Chorismate mutase from Methanomassiliicoccales, an enzyme of aromatic amino acid synthesis, presents an antibody with a mixed surface. Its helices carry a cluster of lysines beside greasy isoleucine, valine and threonine side chains, with a few acids between them, and flanking loops offer mostly backbone to bond with. A binder has to answer the positive charge, cover the greasy patches and follow the loops, all in one pose. Structures and effects alike were computed, not measured: each reported effect rests on how a structure prediction model scored the interface.

Target sequence: MDLETLREEIRKKDSMIIELIAERTALAEEIAKVKIETNEPLRDLEVEKKVITRYIDEGVSKGLSADTMKTVASALITEAVESESRLMNEDSGNLPAIGNADRQHLADDDK

The starting antibody Fv, with residues numbered straight along each chain: VH: QVQLQESGPGLVKPSQTLSLTCTVSGYTNFNLAAQNWIRQHPGKGLEWIGYILSRRQIHYNPSLKSRVTISRDTSKNQFSLKLSSVTAADTAVYYCAREQNVDWYWGQGTLVTVSS VL: DVVMTQSPLSLPVTLGQPASISCRSSQSVQDSDGDIFLEWFQQRPGQSPRLLIYGGSKRASGVPDRFSGSGSGTDFTLKISRVEAEDVGVYYCYQDLHLPYTFGQGTKLEIK

In the starting model, light-chain D31, D33 and D35 paired with target K50, while light-chain D96 and heavy-chain E99 paired with target K49. Heavy-chain D103 reached target K70. Heavy-chain L32 lay against target T78 and V81, and light-chain Y54 covered target I56. This was the first baseline.

### Variant 1: heavy-chain N31→K/E99→K

The backbone of heavy-chain N31 hydrogen-bonded to target R43, and heavy-chain E99 formed a salt bridge with target K49. With N31→K/E99→K in place, predicted binding to the target was weaker than for the baseline, which stayed unchanged. Both new lysines made only marginal contact, and the pose shifted. Heavy-chain L32 picked up a backbone bond to R43, and light-chain E39 a salt bridge with K49. Putting positive charge near R43 and K49 probably hurt, though the two replacements can't be separated.

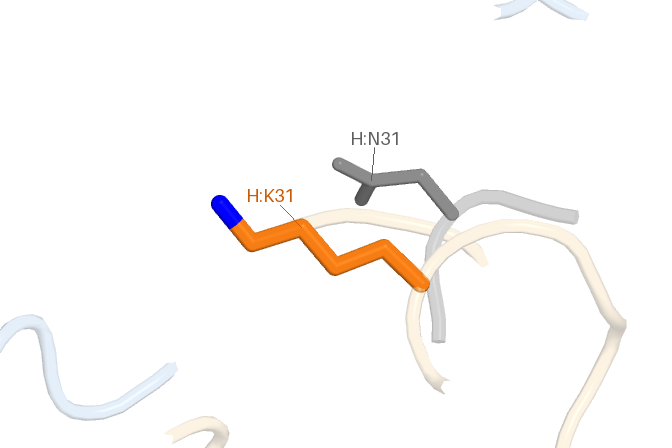
Heavy-chain N31→K, old side chain gray and new one orange, with the old binder laid onto the new pose; target residues would be blue, but none is close enough to be drawn. In every panel, a dashed line is a polar contact in that particular model; the description keeps to bonds found in a majority of the models.

### Variant 2: heavy-chain R56→P with light-chain D33→T

Heavy-chain R56 formed a salt bridge with target E90; light-chain D33 both touched and paired with target K50. Binder with R56→P and D33→T: a weaker predicted hit than the baseline, so neither was kept. P56 rested on target H105 and L106, while T33 kept a hydrogen bond to K50. The pose shifted, bringing heavy-chain N29 into a bond with target E82, heavy-chain A34 against L45 and light-chain K58 against T53. Both replacements gave up a charge pair, a likely but unseparated cost.

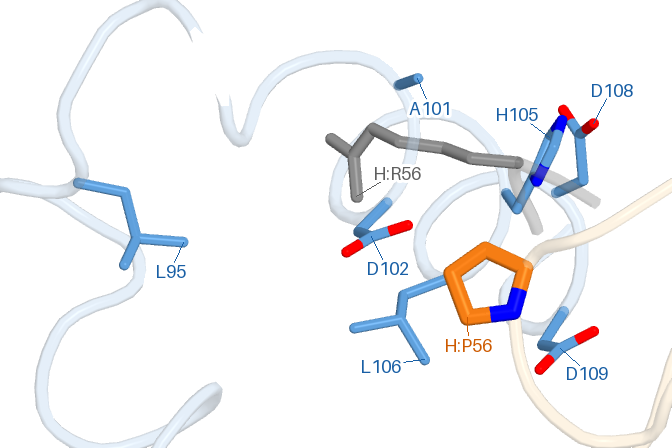
Heavy-chain R56→P, with target L95, A101, D102, H105, L106, D108 and D109.

### Variant 3: light-chain A60→E/D96→N

Light-chain A60 had no steady target contact, whereas light-chain D96 held a salt bridge with target K49. Bottom line on A60→E/D96→N: improved predicted binding, and both replacements entered the baseline. E60 formed a salt bridge with target K70, while N96 kept only faint contact with E46 and K49. Heavy-chain R55 and R56 gained side-chain bonds to the backbones of target E90 and P96, and R56 also met L95; heavy-chain N101 lost S74. The new acid facing K70 may have outweighed the lost pair at K49, but other contacts moved too.

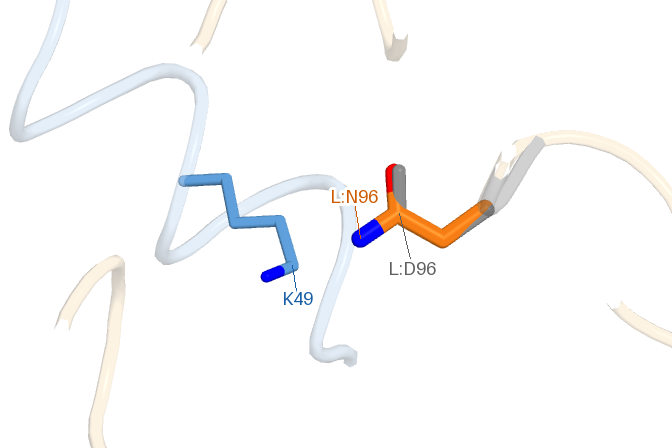
Light-chain D96→N beside target K49, with the old binder laid onto the new pose.

### Variant 4: heavy-chain N101→P with light-chain N96→D

Heavy-chain N101 touched target I52 and bonded through its backbone to K49; light-chain N96 made little contact. Now, when it came to N101→P with N96→D, predicted binding stayed where it was, and so did the baseline. P101 sat against target E48 and I52, and D96 restored the salt bridge with K49. Heavy-chain L53 gained contact with R43 and a backbone bond to it. In exchange, heavy-chain L32 lost V81, and the R55 and R56 side chains lost their bonds to the backbones of E90 and P96. Those losses may have offset the regained charge pair.

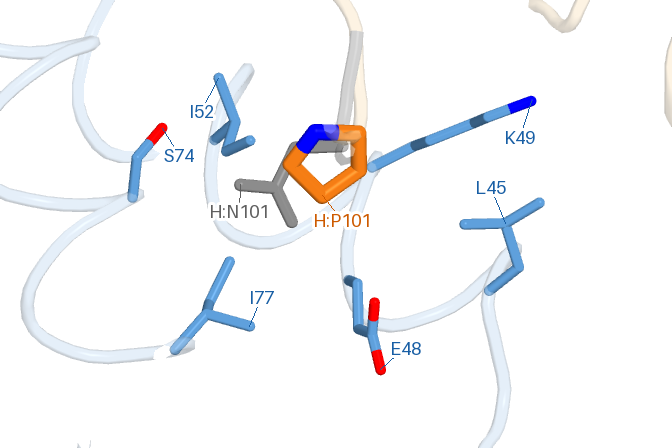
Heavy-chain N101→P, with target L45, E48, K49, I52, S74 and I77.

### Variant 5: heavy-chain Q57→H with light-chain F37→L

Heavy-chain Q57 touched target P41, R43 and I98, and its side chain bonded to the backbones of L42 and R43. Light-chain F37 covered target E46, K49 and K50. Q57→H with F37→L appeared inconsequential for predicted binding, and the baseline stood. H57 kept only I98, and L37 kept the two lysines but not E46. Light-chain D33 and D35 gained salt bridges with target R54, and light-chain Y54 reached T53, though D33 lost its close packing with K50. The R55 and R56 bonds to the backbones of E90 and P96 also went. The extra charge pairs may have compensated for the thinner contacts.

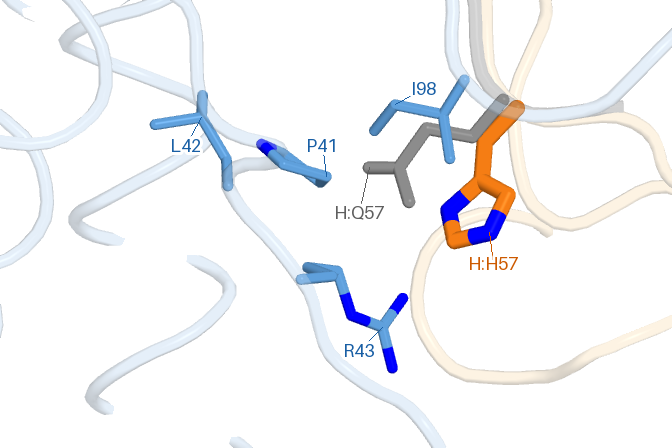
Heavy-chain Q57→H, with target P41, L42, R43 and I98.

### Variant 6: heavy-chain R55→N with light-chain Y54→D

The side chain of heavy-chain R55 bonded to the backbone of target E90 and touched D91 and D109; light-chain Y54 lay over target I56. With R55→N and Y54→D in place, predicted binding was far weaker than for the baseline, which was retained. The model gave no dependable arrangement, so there are no new contacts to interpret. Swapping an aromatic ring for a charged side chain beside I56 is a plausible contributor, no more.

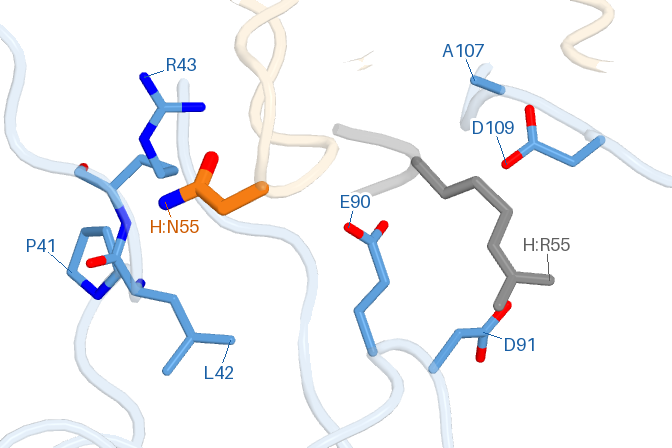
Heavy-chain R55→N laid onto the earlier design's pose, with target P41, L42, R43, E90, D91, A107 and D109.

### Variant 7: heavy-chain R55→F with light-chain Y54→E

The same two residues changed again, starting from the same contacts: R55 with target E90, D91 and D109, and Y54 with I56. Binder with R55→F and Y54→E: a weaker predicted hit than the baseline, and not carried forward. F55 found a broad set of neighbors in target L42, R43, E84, S85 and M88, but E54 had no steady contact. Heavy-chain S54 bonded to R43 and N101 to S74. Heavy-chain R56 lost its bonds to P96 and I98, and I58 its backbone bond to N100. The acid again replaced a ring near I56, which probably cost something despite F55's new contacts.

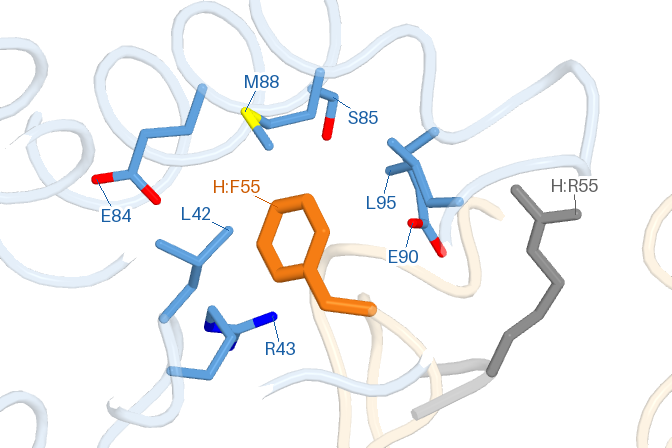
Heavy-chain R55→F, with the old binder laid onto the new pose and target L42, R43, E84, S85, M88, E90 and L95.

### Variant 8: heavy-chain V102→Y with light-chain K58→Y

Heavy-chain V102 touched target K49, I52 and K70. Light-chain K58 lay against target T53 and I56 and formed a salt bridge with D57. Bottom line on V102→Y with K58→Y: improved predicted binding, and both tyrosines joined the baseline. Y102 kept K49 and I52. Y58 touched T53, I56 and D57, with a hydrogen bond to D57 in place of the salt bridge. Light-chain Y54 now also reached K70, while heavy-chain R55 lost its bond to E90. A tyrosine at light-chain 58 can offer both a ring and a polar group, which suits this mixed patch, though the pair shares the credit.

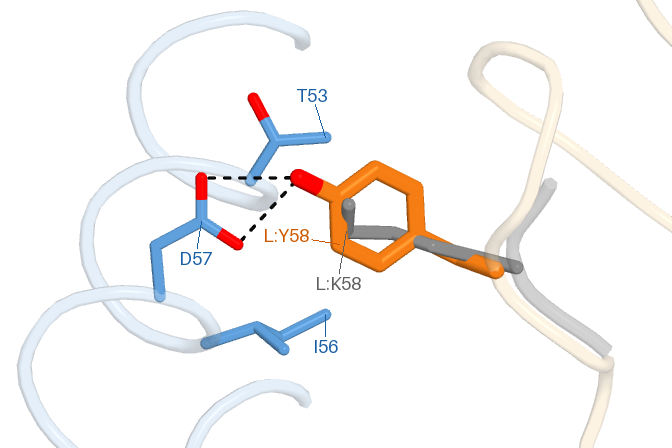
Light-chain K58→Y, with target T53, I56 and D57.

### Variant 9: heavy-chain L53→D/I58→N

Heavy-chain L53 covered target L45; heavy-chain I58 touched A101 and bonded through its backbone to I98 and N100. Now, when it came to L53→D/I58→N, predicted binding got much worse, and the baseline held. D53 only grazed target L42, and N58 moved to H105. The pose shifted: heavy-chain R56 paired with D109, but light-chain D31 came near E46, acid facing acid. Backbone bonds from heavy-chain N31 to R43 and R56 to I98 disappeared, as did Q57's contact with P41. Trading two greasy side chains for polar ones probably weakened this edge.

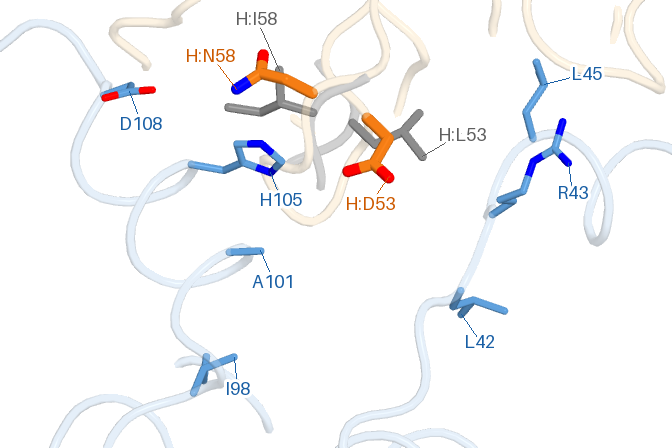
Heavy-chain L53→D/I58→N, with target L42, R43, L45, I98, A101, H105 and D108.

### Variant 10: heavy-chain Y60→Q with light-chain N96→Q

Heavy-chain Y60 touched target A101 and bonded through its backbone to N100; light-chain N96 was barely in contact with K49. Y60→Q with N96→Q appeared inconsequential for predicted binding, so the baseline didn't change. Q60 kept the backbone bond but lost A101, and Q96 gained a hydrogen bond to K49. Heavy-chain I58 lost its backbone bond to N100. The small gain and losses may simply have balanced.

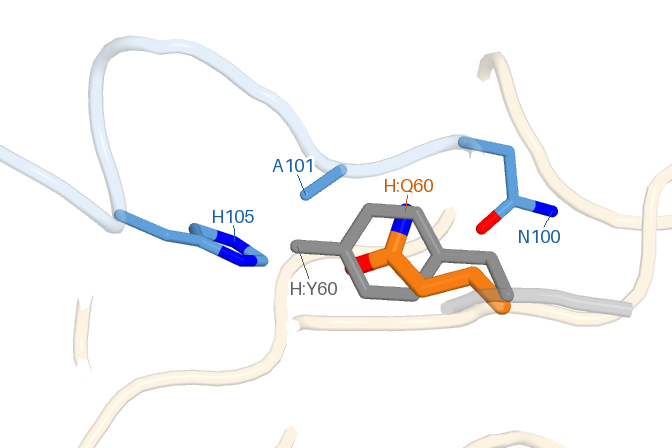
Heavy-chain Y60→Q, with target N100, A101 and H105.

### Variant 11: heavy-chain Q100→Y with light-chain N96→D

Heavy-chain Q100 only brushed target T78, and light-chain N96 only brushed K49. With Q100→Y and N96→D in place, predicted binding was stronger than for the baseline, and both were carried forward. The Y100 side chain bonded to T78, including its backbone, and D96 formed a salt bridge with K49. Heavy-chain L32 met E82 and took over the backbone bond to R43 from N31, while N101 bonded to S74. Y100's larger, still polar side chain probably helped it engage T78, but D96 arrived alongside it.

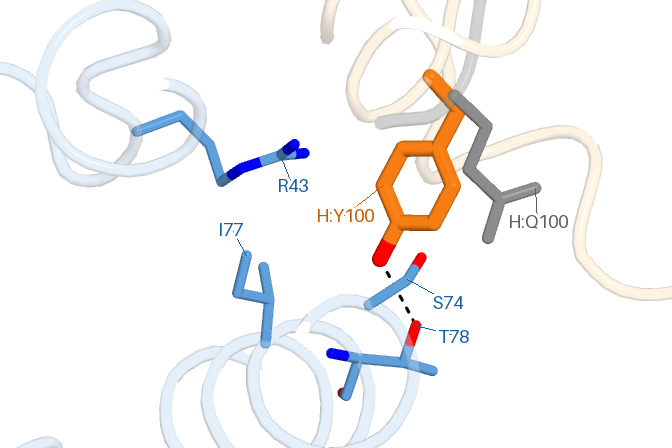
Heavy-chain Q100→Y, with target R43, S74, I77 and T78.

### Variant 12: heavy-chain E99→Q with light-chain Y58→H

Heavy-chain E99 paired with target K49; light-chain Y58 touched T53, I56 and D57 and bonded to D57. Binder with E99→Q and Y58→H: a far weaker predicted hit than the baseline, which remained in place. Q99 and H58 both kept only loose contact with their old partners, and heavy-chain N101 lost its packing with S74. Removing the acid opposite K49 likely contributed, alongside the weakened contacts at 58.

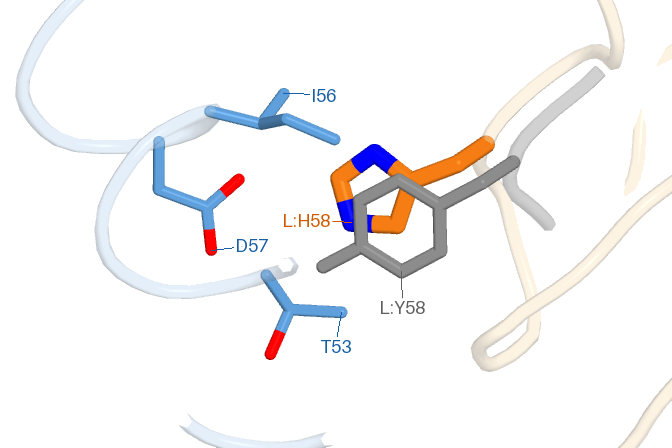
Light-chain Y58→H, with target T53, I56 and D57.

### Variant 13: heavy-chain R56→H/D103→W

Heavy-chain R56 lay against target L95, bonded through its side chain to the backbone of S92, and paired backbone to backbone with I98. Heavy-chain D103 formed a salt bridge with K70. Bottom line on R56→H/D103→W: predicted binding unaffected, baseline unchanged. H56 had slight contact with H105 and L106, while W103 covered K70 and S74. Heavy-chain H59 lost G99, Y60 lost its backbone bond to N100, and Y100 lost its bond to the T78 backbone. W103's large surface may have made up for some of this, but the contacts don't fully explain the level result.

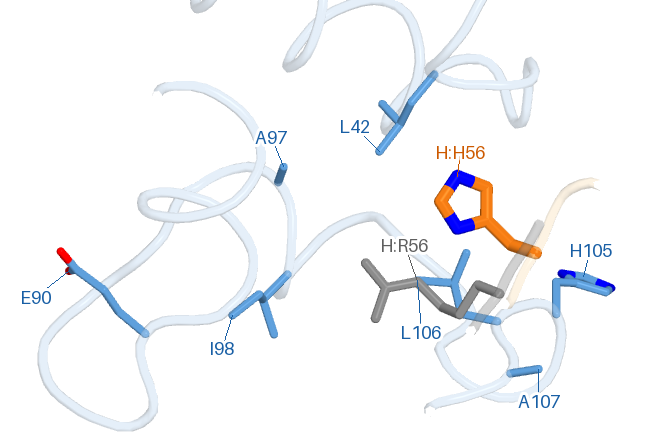
Heavy-chain R56→H, with target L42, E90, A97, I98, H105, L106 and A107.

### Variant 14: heavy-chain H59→Y/N101→L

Heavy-chain H59 touched target G99. Heavy-chain N101 touched I52, S74 and I77 and bonded to S74. Now, when it came to H59→Y/N101→L, predicted binding stayed where it was, and the baseline was kept. Y59 still met G99, and L101 held the same three neighbors without the hydrogen bond. Heavy-chain Q57 gained a bond to the L42 backbone, but L32 lost T78, Y100 lost the T78 backbone and Y102 lost I52. Leucine suits the isoleucines but can't replace the polar link to S74, a plausible trade-off.

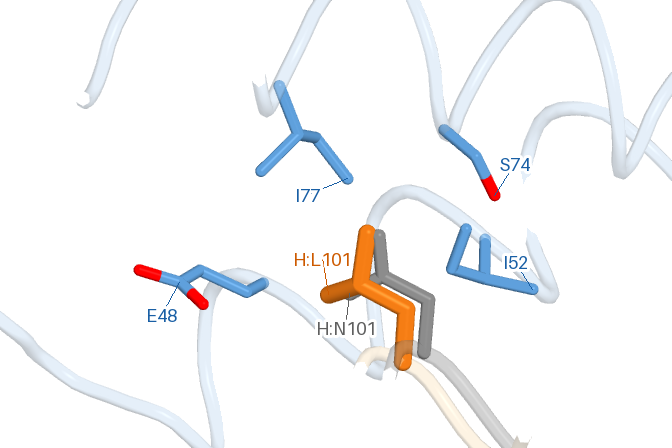
Heavy-chain N101→L, with target E48, I52, S74 and I77.

### Variant 15: light-chain F37→Y/S61→T

Light-chain F37 covered target E46, K49 and K50, while light-chain S61 had only slight contact with D67. F37→Y/S61→T appeared strongly detrimental to predicted binding, and neither was adopted. Y37 merely grazed its three old neighbors, and T61 changed little. The pose shifted: heavy-chain A34 met L45, S54 met R43, and R56 bonded to the N39 backbone. Heavy-chain L32 lost E82, and R56 lost L95 and its backbone pairing with I98. The added hydroxyl may fit poorly at 37, but the contacts don't show why so small a change had so large an effect.

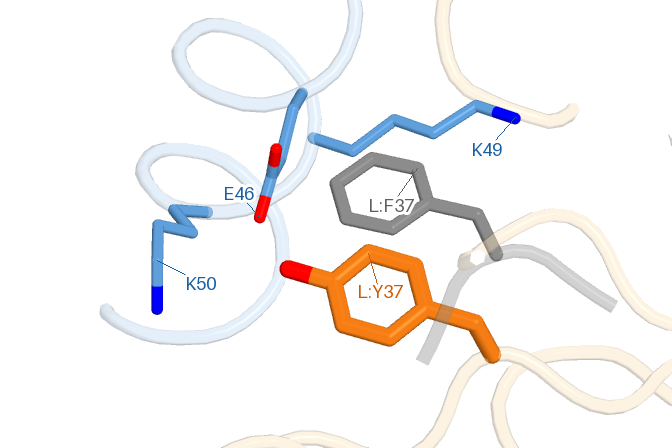
Light-chain F37→Y, with target E46, K49 and K50.

### Variant 16: light-chain Y54→R/Y58→F

Light-chain Y54 lay against target I56 and K70; light-chain Y58 touched T53, I56 and D57 and bonded to D57. With Y54→R/Y58→F in place, predicted binding was far weaker than for the baseline, which again stood. The new arginine sat near K70, positive facing positive. F58 kept T53 and I56 but lost D57, and heavy-chain N101 lost S74 altogether. Charge repulsion at K70 and the missing polar link to D57 are both likely costs.

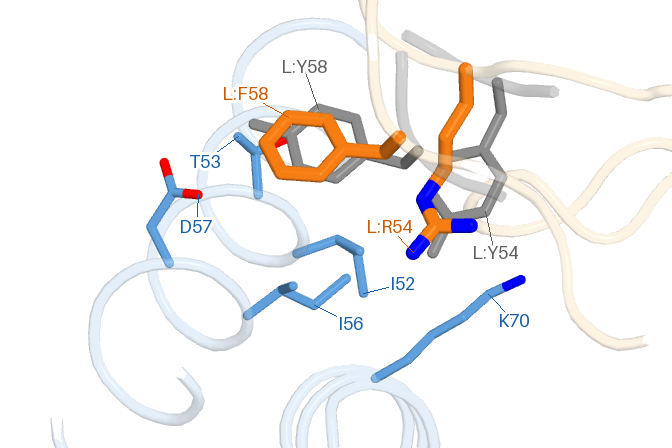
Light-chain Y54→R/Y58→F, with target I52, T53, I56, D57 and K70.

### Variant 17: heavy-chain H59→K with light-chain F37→W

Heavy-chain H59 touched target G99, and light-chain F37 covered E46, K49 and K50. Binder with H59→K and F37→W: a weaker predicted hit than the baseline, so both were dropped. K59 formed a salt bridge with E46, and W37 kept all three of F37's neighbors. Yet the pose shifted. Heavy-chain N31 regained its backbone bond to R43, A34 met L45 and Y51 bonded to E46, while L32 lost E82 and R56 lost L95 and I98. Those losses may have outweighed the new salt bridge.

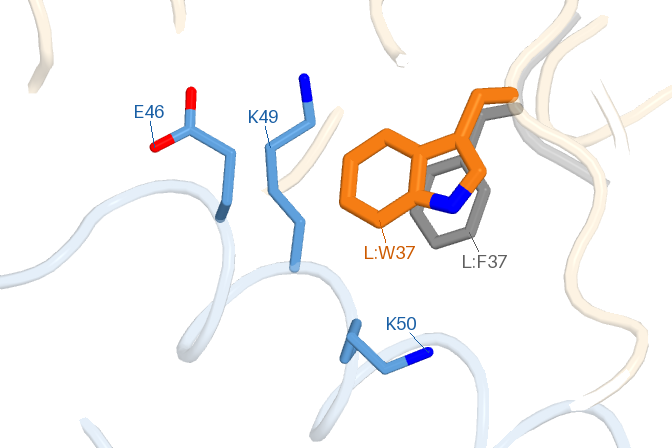
Light-chain F37→W, with the old binder laid onto the new pose and target E46, K49 and K50.

### The best design

The best design was the baseline set by variant 11, predicted to bind far better than the start. It carried heavy-chain Q100→Y/V102→Y and light-chain K58→Y/A60→E; light-chain 96 had returned to its original aspartate.

Best design sequence: VH: QVQLQESGPGLVKPSQTLSLTCTVSGYTNFNLAAQNWIRQHPGKGLEWIGYILSRRQIHYNPSLKSRVTISRDTSKNQFSLKLSSVTAADTAVYYCAREYNYDWYWGQGTLVTVSS VL: DVVMTQSPLSLPVTLGQPASISCRSSQSVQDSDGDIFLEWFQQRPGQSPRLLIYGGSYRESGVPDRFSGSGSGTDFTLKISRVEAEDVGVYYCYQDLHLPYTFGQGTKLEIK

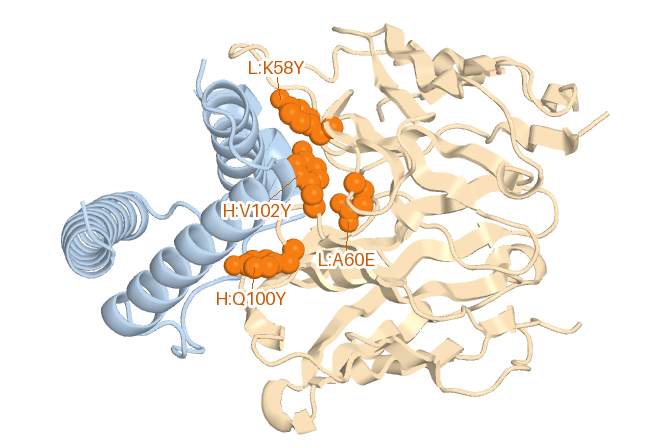
The whole final complex, target pale blue and binder pale orange, with the side chains that differ from the start as orange spheres.

### What this target wants from a binder

The predictions favor acids facing the lysines: heavy-chain E99 and light-chain D96 at target K49, light-chain D31, D33 and D35 at K50, and light-chain E60 at K70. Both replacements of E99 came with losses, though never alone. Light-chain 96 was more forgiving, and heavy-chain D103 tolerated tryptophan in a paired test.

Aromatic side chains are favored at light-chain 37, 54 and 58. Phenylalanine looks best at 37, although leucine held level in one pair. At 54, aspartate, glutamate and arginine all accompanied losses. At 58, tyrosine's mix of ring and polar group looks better suited than histidine or phenylalanine. Heavy-chain Y100 and Y102 also arrived in improved pairs.

Along the loops, greasy heavy-chain L53 and I58 are worth keeping, together with the backbone bonds nearby. Heavy-chain 57, 60 and 101 look more adaptable. Above all, the predictions advise against positive charge near K49 or K70, and against judging a replacement by its own new contact when the whole pose has moved. Because every variant combined two replacements, each of these lessons is a lead to test singly.